Designing a minibinder against a Vibrio DUF3010 family protein

A lysine on a loop near the C-terminus of the target, a DUF3010 family protein from Vibrio, faces a cluster of acidic side chains on the 65-residue starting binder. All structures and binding effects here are computed, not measured, and may be mistaken.

Target sequence: MNWMLNNIQKENYKGRKMKVCGIEIKGNDAVVCFLQKEGESTVIIPSVKNKISVGKTGSAYDIRAFQDEFEQLMRTHGSITAIIKERQTKGKFAGGAMSFKIESAIQLIRSIDVHTVSIHQIKKCNQAVSPTVKFQNTDLKQYQEQAYVVANYGLFGDL

Starting binder: QESEEEEEEYQEYVRILEPLFKLYQNGLATPETVKLFKELKKKSDDYIEREFEREEKEEEEEEEQ

Computed backbone of the complex, before any changes:
């Protein structure tokens, strides 16, 4: 993994780098991608988990467990900024009820700054500059593509 | 079942990945630690990919019924 070879020497002892967590919520799952800006370069930080899921029952216990797990993941990676891809609440392509419960659980985490970004906002940013590293040239899994897109927006777009 | 065994292994991989990542962050990673991280990360990622593939297959079968 290129991240590990490049980062053994660099992350260690120096000033903070901007890190963001991009999130795509699908069904019961929050899919994540962590990116860090190093100068003008983008570095992908391998996550210890690519996906955090809420229990299917969706009880208060399940939602709190999801929230705690998400907050812990953010702490593990040292990121205080999370970017959620906005989903419609009505219409053919609307997100399901659980997806908005998950979004709310993330938004309520007091230790992090959470932003929601529309497809419209993303297109305006991506039109200006292509990502330094194109998704197809990364080691990320296909299911992480949208999380990657919003994370990149978090590094270079208007928060 | 085999699915339960895979999930238990996945949870164990994640449990080990976290302290390995922390060693890296604190400047304590060795080449052996990096190798182990890469191995367990790959297994963890592959498990999640298989889970998504299973969910897609189940959805297709339900739609065909």
């Amino acid at each position: 993994m290129n991240w590990m070879l490049n980062n053994i020497q660099k992350e260690n002892y120096k000033g903070r780098k901007m890190k963001v967590c991009g999130i795509e919520i699908k069904g019961n799952d929050a899919v994540v991608c962590f990116l860090q800006k190093e100068g003008e370069s983008t570095v992908i930080i391998p996550s210890v988990k690519n996906k955090i899921s809420v229990g299917k029952t969706g009880s208060a216990y399940d939602i709190r467990a999801f929230q705690d797990e998400f907050e812990q993941l953010m702490r593990t990676h040292g990121s205080i900024t999370a970017i959620i891809k906005e989903r419609q609440t009505k219409g053919k392509f609307a997100g399901g009820a659980m997806s908005f419960k998950i979004e709310s659980a993330i938004q309520l985490i007091r230790s992090i700054d959470v932003h929601t970004v529309s497809i419209h906002q993303i297109k305006k940013c991506n039109q200006a500059v292509s990502p330094t590293v194109k998704f197809q040239n990364t080691d990320l899994k296909q299911y992480q593509e949208q999380a990657y897109v919003v994370a990149n927006y978090g590094l270079f777009g208007d928060l | 079942q085999e699915s339960e065994e895979e999930e238990e292994e996945y949870q164990e991989y994640v449990r080990i990945l976290e302290p390995l990542f922390k060693l890296y962050q604190n400047g304590l990673a060795t080449p052996e630690t990096v190798k182990l991280f890469k191995e367990l990360k790959k297994k963890s990622d592959d498990y999640i990919e298989r889970e998504f593939e299973r969910e897609e297959k189940e959805e297709e079968e339900e739609e065909e019924q």

Binder helix 1 lies against target I45, V48, T76 and H77. Helix 2 runs from target P46 past N50 and K51 to Y143 and that lysine, K141. Each step makes substitutions in the current lead, initially the starting binder, and is compared with it.

Step 1 combines Q25H and D45N. Binder Q25 hydrogen bonds to the backbone of target T76, while binder D45 hydrogen bonds to target N50 and rests against K141. The variant is predicted to bind far worse and has no reliable placement. Removing a negative charge beside K141 may contribute, but the two effects cannot be separated.

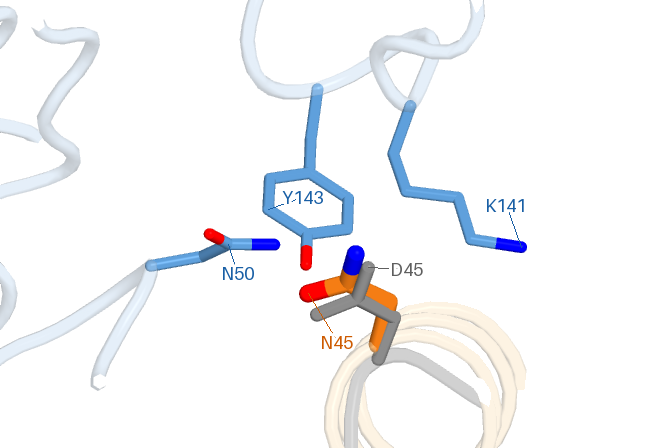
D45N overlaid on the earlier pose near target N50, K141 and Y143, with the old side chain gray, the new one orange and target residues blue. The close-ups each come from a single predicted structure, whose polar contacts are dashed; some don't hold up in repeat predictions, and the text doesn't count them.

Step 2 pairs F21N with F52E. Binder F21 sits among target I45, V48, T76 and H77, and binder F52 lies against target K26, K51 and Y143. Predicted binding is worse. The pose shifts: N21 touches target V48 and hydrogen bonds to the P46 backbone, while E52 forms a salt bridge with target K51 but approaches the like-charged D29. Binder D46 also loses its salt bridge to target K141. The new polar contacts apparently fail to replace the lost packing.

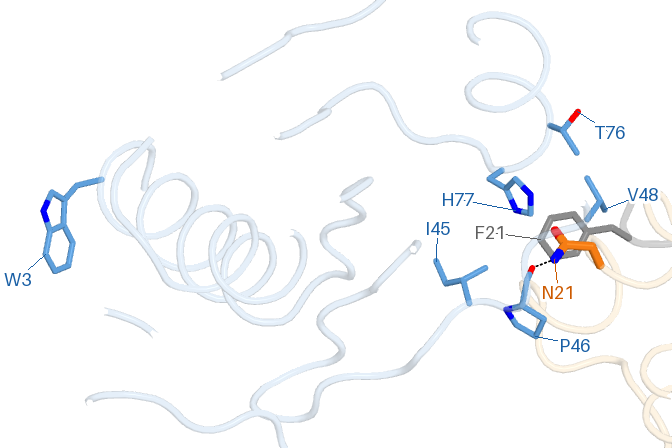
F21N with target I45, P46, V48, T76 and H77.

In step 3, F21T replaces the same ring, and N26V changes a binder residue with no consistent target contact. This pair is predicted to bind far worse. No dependable pose emerges. Threonine is probably too small for the space F21 fills, though N26V may share the cost.

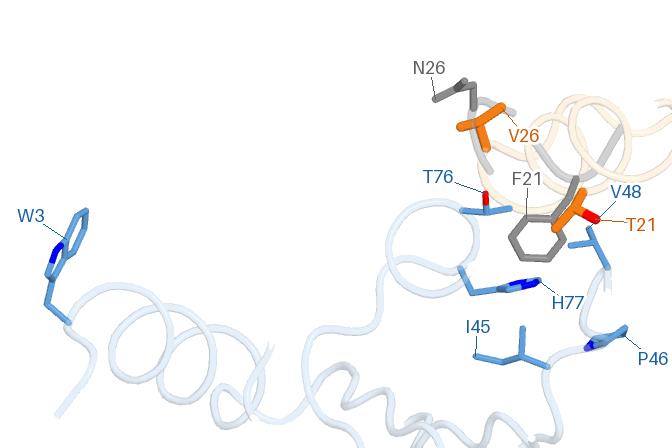
F21T and N26V with target I45, V48, T76 and H77.

Step 4 tries V14R and F37W, where binder V14 touches target K49 and binder F37 covers target P46. The prediction is for far worse binding, with the placement left uncertain. Arginine could repel the lysine, or tryptophan could crowd the proline.

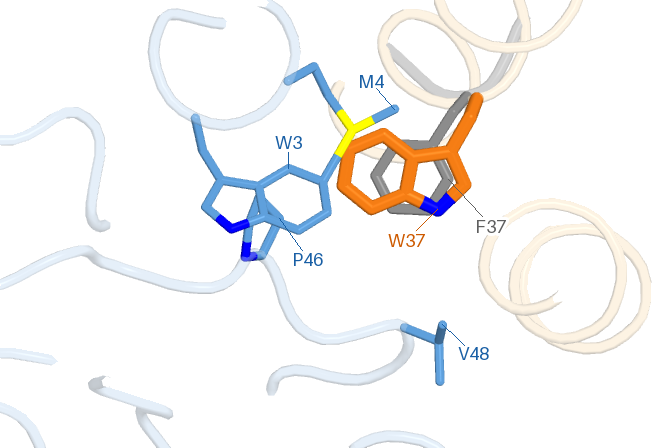
F37W overlaid on the earlier pose near target W3, M4, P46 and V48.

Step 5 is E49R alone, at a binder glutamate that forms a salt bridge with target K141. The variant is predicted to bind far worse. It finds no convincing pose, plausibly because the charge reversal turns attraction to K141 into repulsion.

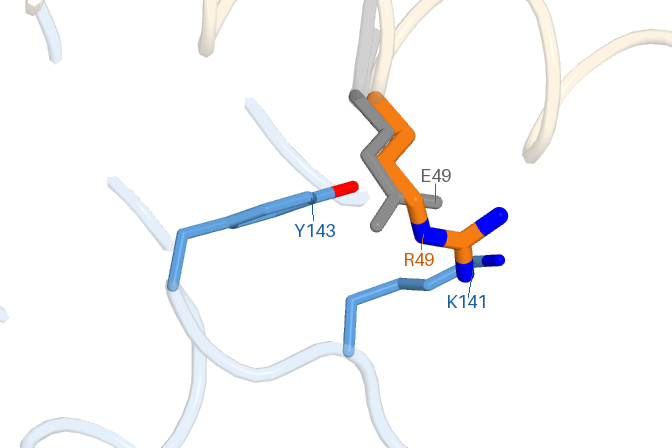
E49R overlaid on the earlier pose beside target K141 and Y143.

Step 6 joins Q25H with K41F. Binder Q25 bonds to the target T76 backbone, and binder K41 hydrogen bonds to target N50 and the S47 backbone. Together they are predicted to bind far worse, and the pose is unresolved. Phenylalanine cannot make either of the lysine's bonds, although the histidine may also be responsible.

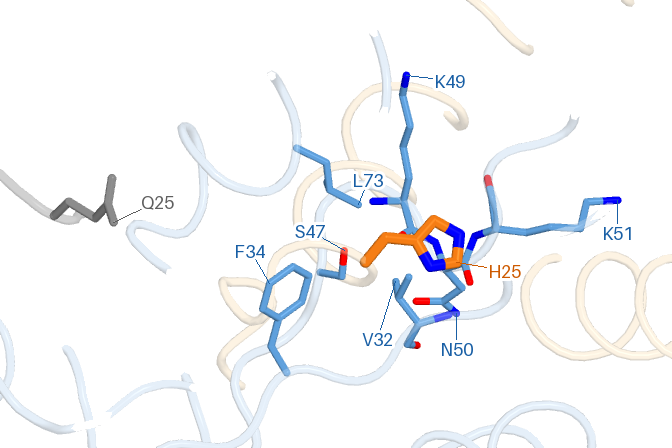
Q25H overlaid on the earlier pose, with target residues including S47, K49, N50 and K51.

Step 7 makes E55K, at a binder glutamate that sits close to another acid, target D29. This design is predicted to bind far better and becomes the current lead. K55 forms a salt bridge with D29, and binder E49 gains contact with target Y143. Replacing repulsion with attraction likely outweighs the new lysine's proximity to the positive target K51.

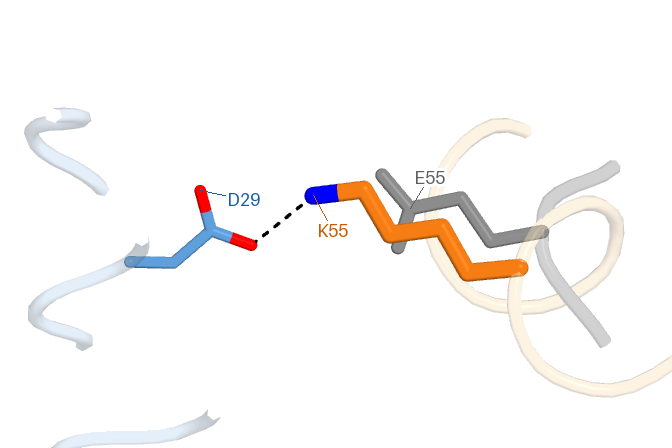
E55K beside target D29.

With K55 carried forward, step 8 tests E18N. Binder E18 lies against target T76 and hydrogen bonds to it. The substitution is predicted to make binding worse. N18 touches target V48 instead, suggesting that the shorter side chain cannot reach the threonine.

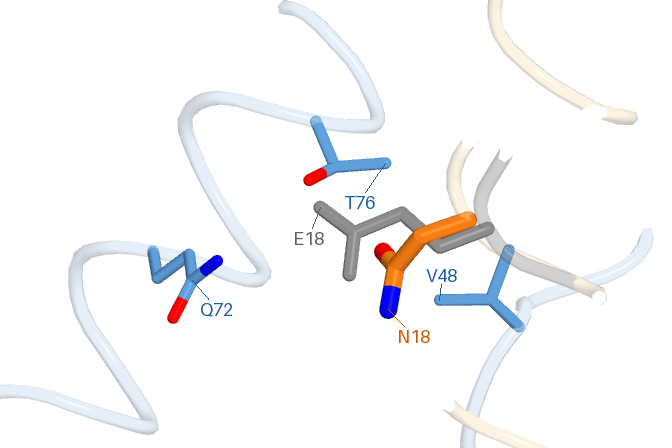
E18N with target V48, Q72 and T76.

Step 9 takes F21L by itself, changing the binder ring that spans target I45, V48, T76 and H77. Binding is predicted to be far worse. Of those four partners, leucine keeps only V48, and binder I48 loses contact with target N50. Hydrophobicity alone seems insufficient here without the breadth of an aromatic ring.

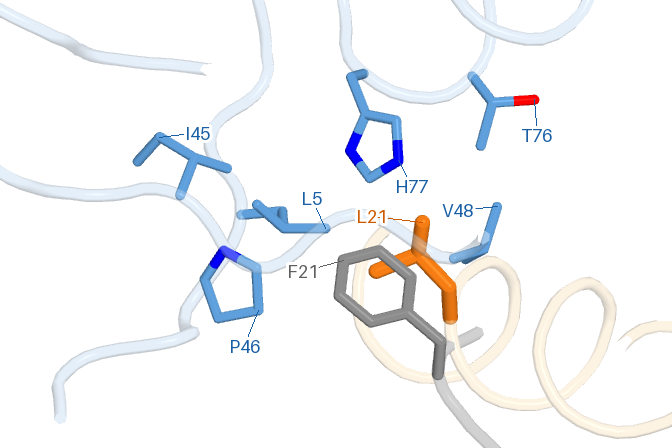
F21L among target I45, V48, T76 and H77.

In step 10, Q25M replaces the binder amide that bonds to the target T76 backbone. The result is predicted to bind far worse. Methionine leans against target I8 but cannot supply the hydrogen bond, which is apparently worth more than this nonpolar contact.

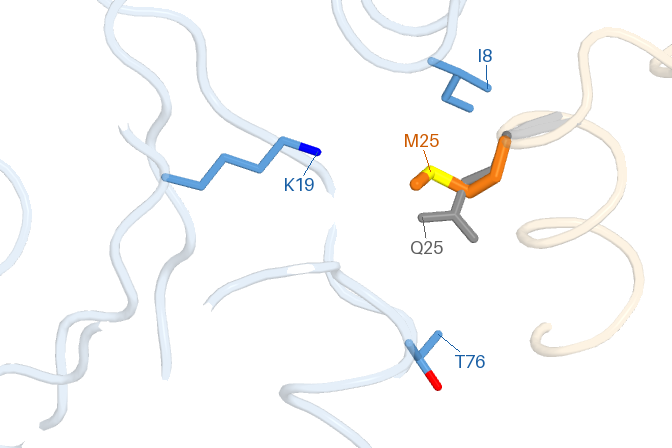
Q25M with target I8, K19 and T76, the old binder overlaid on the new pose.

Step 11 puts Q25Y at the same backbone contact. Tyrosine is also predicted to bind far worse. It only grazes target K19 and H77, and binder I48 parts from target N50. Since this side chain can hydrogen bond yet misses T76, glutamine's particular reach and geometry probably matter.

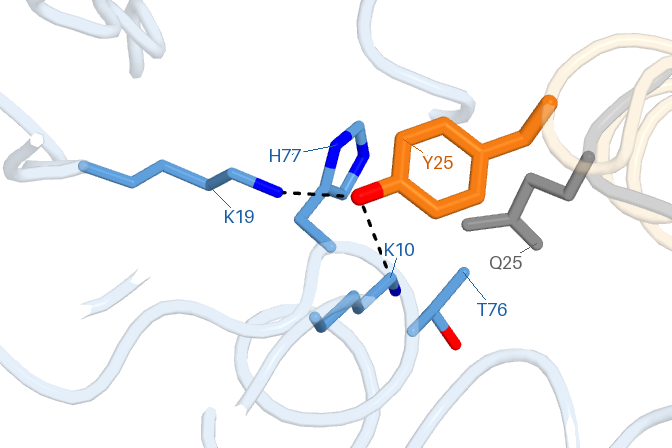
Q25Y with target K10, K19, T76 and H77.

Step 12, D46E, lengthens a binder acid that forms a salt bridge with target K141. The variant is predicted to bind worse. E46 holds no lasting target contact, and binder I48 again loses target N50. The charge is unchanged, so the extra methylene likely misplaces the carboxylate.

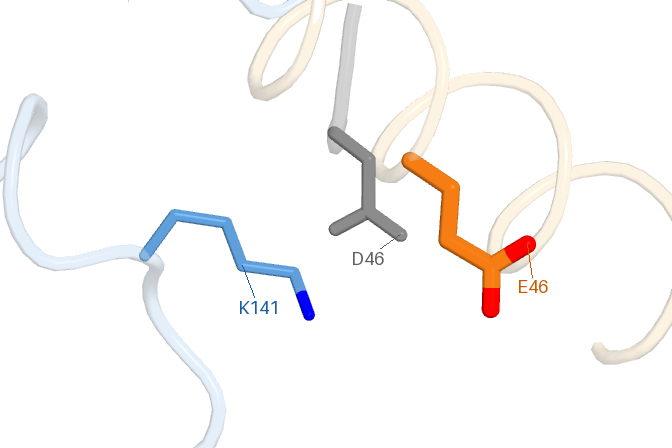
D46E beside target K141.

Step 13 combines E49R and F52M. In the current lead, binder E49 pairs with target K141 and touches Y143, while binder F52 contacts target K26, D29, V31, K51 and Y143. Far worse binding is predicted. R49 merely brushes Y143, which is also M52's only partner. Binder E18 gains a hydrogen bond to target Q72, but binder D46 loses its bridge to K141. Step 5 suggests that the arginine could account for much of this, leaving methionine's effect unclear.

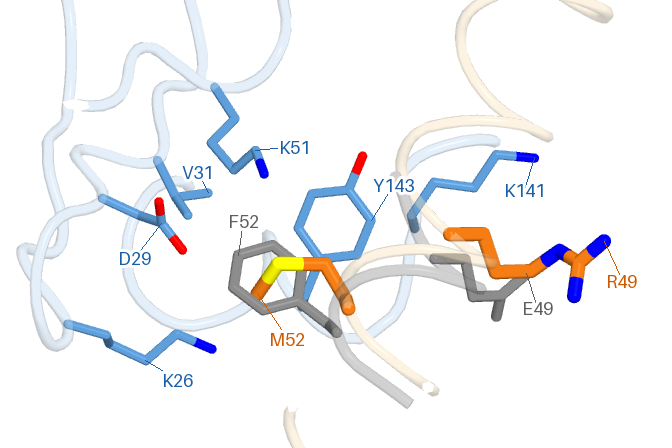
F52M and E49R with target K26, D29, V31, K51, K141 and Y143.

Step 14 brings together E49Q and K55L, at the binder residues paired with target K141 and D29, respectively. This variant is predicted to bind far worse and cannot be placed reliably. Neither neutral replacement can form a salt bridge, a likely cause, though their shares are unknown.

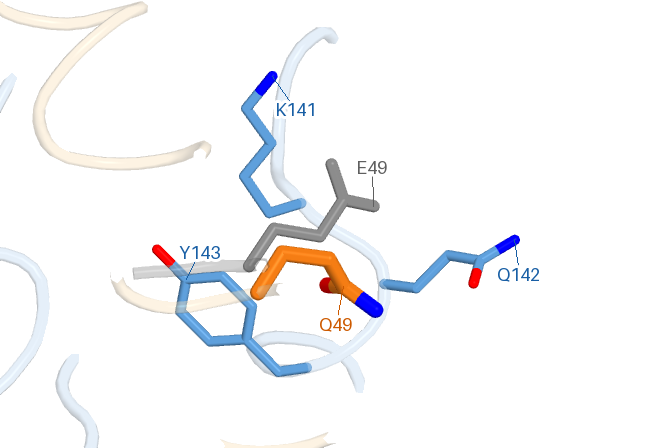
E49Q near target K141, Q142 and Y143.

Step 15 is D45T, at the binder aspartate that bonds to target N50 and rests against K141. The prediction is that it binds far worse, with no trustworthy pose. Threonine, like the asparagine of step 1, lacks the negative charge, so this spot may need a carboxylate.

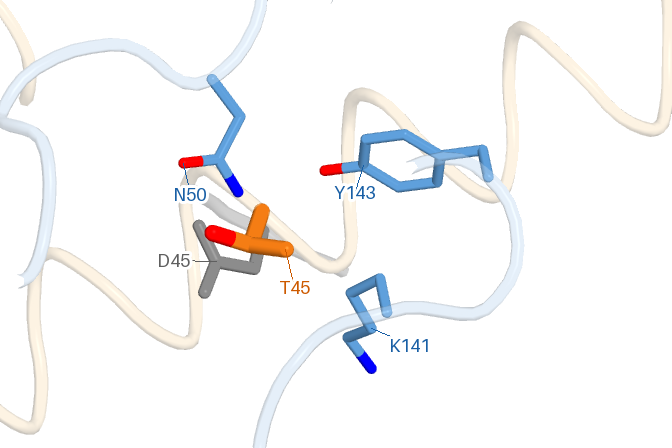
D45T overlaid on the earlier pose near target N50, K141 and Y143.

Step 16 pairs F21Y with F52L. Binder F21 contacts target I45, V48, T76 and H77, and binder F52 spreads across five target residues, including K51 and Y143. The pair is predicted to bind better, and both substitutions join K55 in the current lead. Y21 keeps all four partners and adds a hydrogen bond to H77, while L52 retains only K51 and Y143. The added bond is a plausible source of the gain, but neither substitution is tested alone.

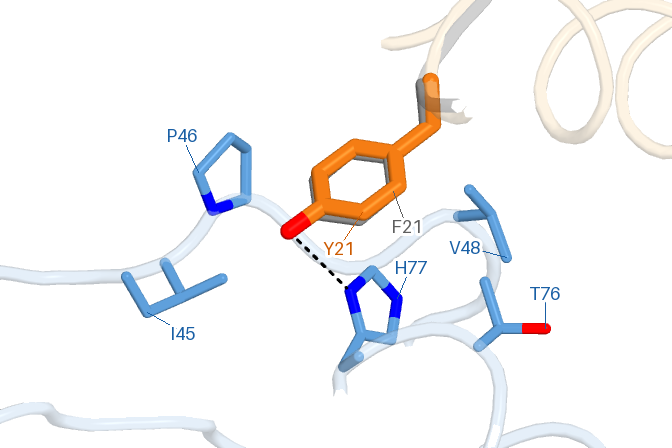
F21Y among target I45, P46, V48, T76 and H77.

Step 17 makes F37I and K41Q. Both binder residues touch target P46, and K41 also bonds to target N50 and the S47 backbone. Predicted binding becomes far worse. I37 has no stable contact, and Q41 keeps only the S47 bond. On helix 1, binder L17 and E18 lose target V48 and T76, respectively. The shorter side chains may loosen the hold on this loop enough to disturb both helices.

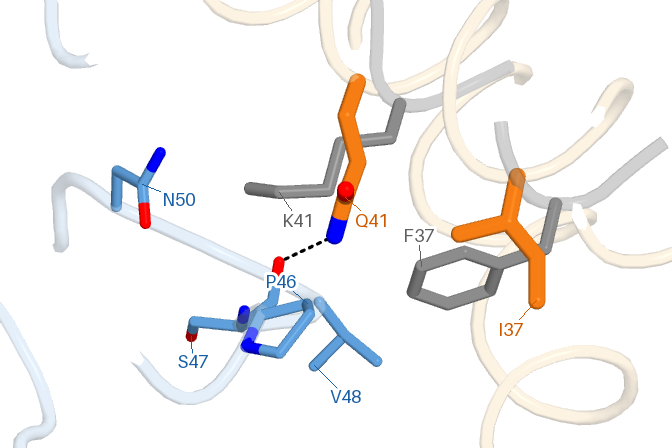
K41Q and F37I with target P46, S47, V48 and N50.

Step 18 tries Q11E, at a binder position with no persistent target contact. The variant is predicted to bind about as well as the current lead, which stays in place. E11 makes no lasting contact either, so its charge probably has little to act on.

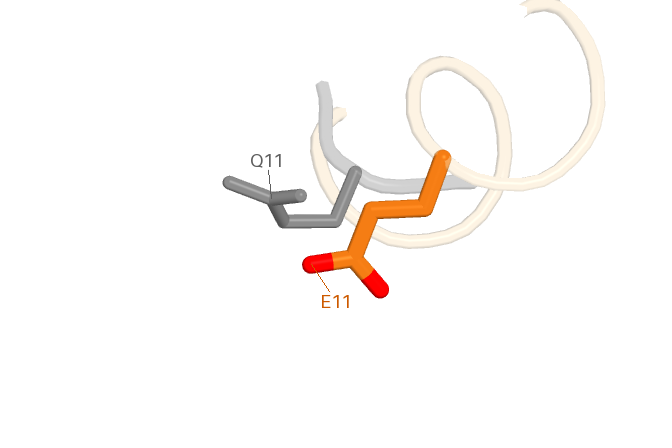
Q11E, with no target residue close enough to be drawn.

The best design overall is that of step 16, carrying F21Y, F52L and E55K. It has a confidently modelled interface and is predicted to bind far better than the starting binder.

Final binder: QESEEEEEEYQEYVRILEPLYKLYQNGLATPETVKLFKELKKKSDDYIERELERKEKEEEEEEEQ

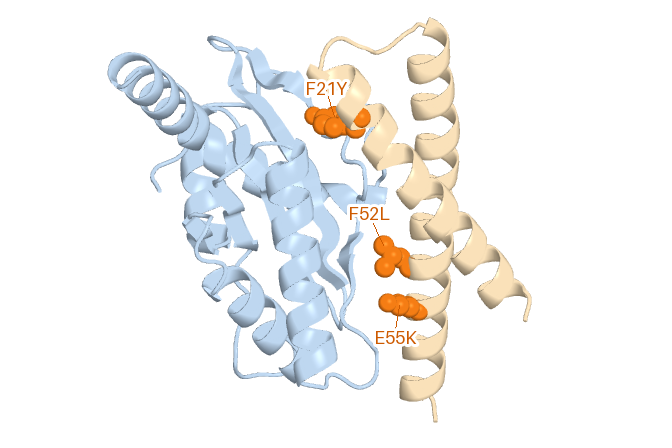
The final complex, with the target pale blue, the binder pale orange and side chains that differ from the start as orange spheres.

On binder helix 1, the predictions favor an aromatic ring at position 21 against target I45, V48, T76 and H77, with tyrosine also able to bond to H77. Glutamate at binder 18 and glutamine at 25 hold target T76 by hydrogen bonds. On helix 2, they favor keeping binder F37 and K41 against the target loop from P46 to N50, though these are only changed alongside other residues. Binder I48 and L52 provide nonpolar contact with target K51 and Y143, where a ring at 52 appears dispensable.

The predictions also favor matching local charge: binder D45, D46 and E49 around target K141, and a lysine at binder 55 opposite target D29. They argue against like charges facing K141 or D29, smaller side chains at binder 21, and trading Q25's backbone bond for bulk. Even changes that preserve charge can misplace a polar group, so side-chain length needs as much attention as chemistry.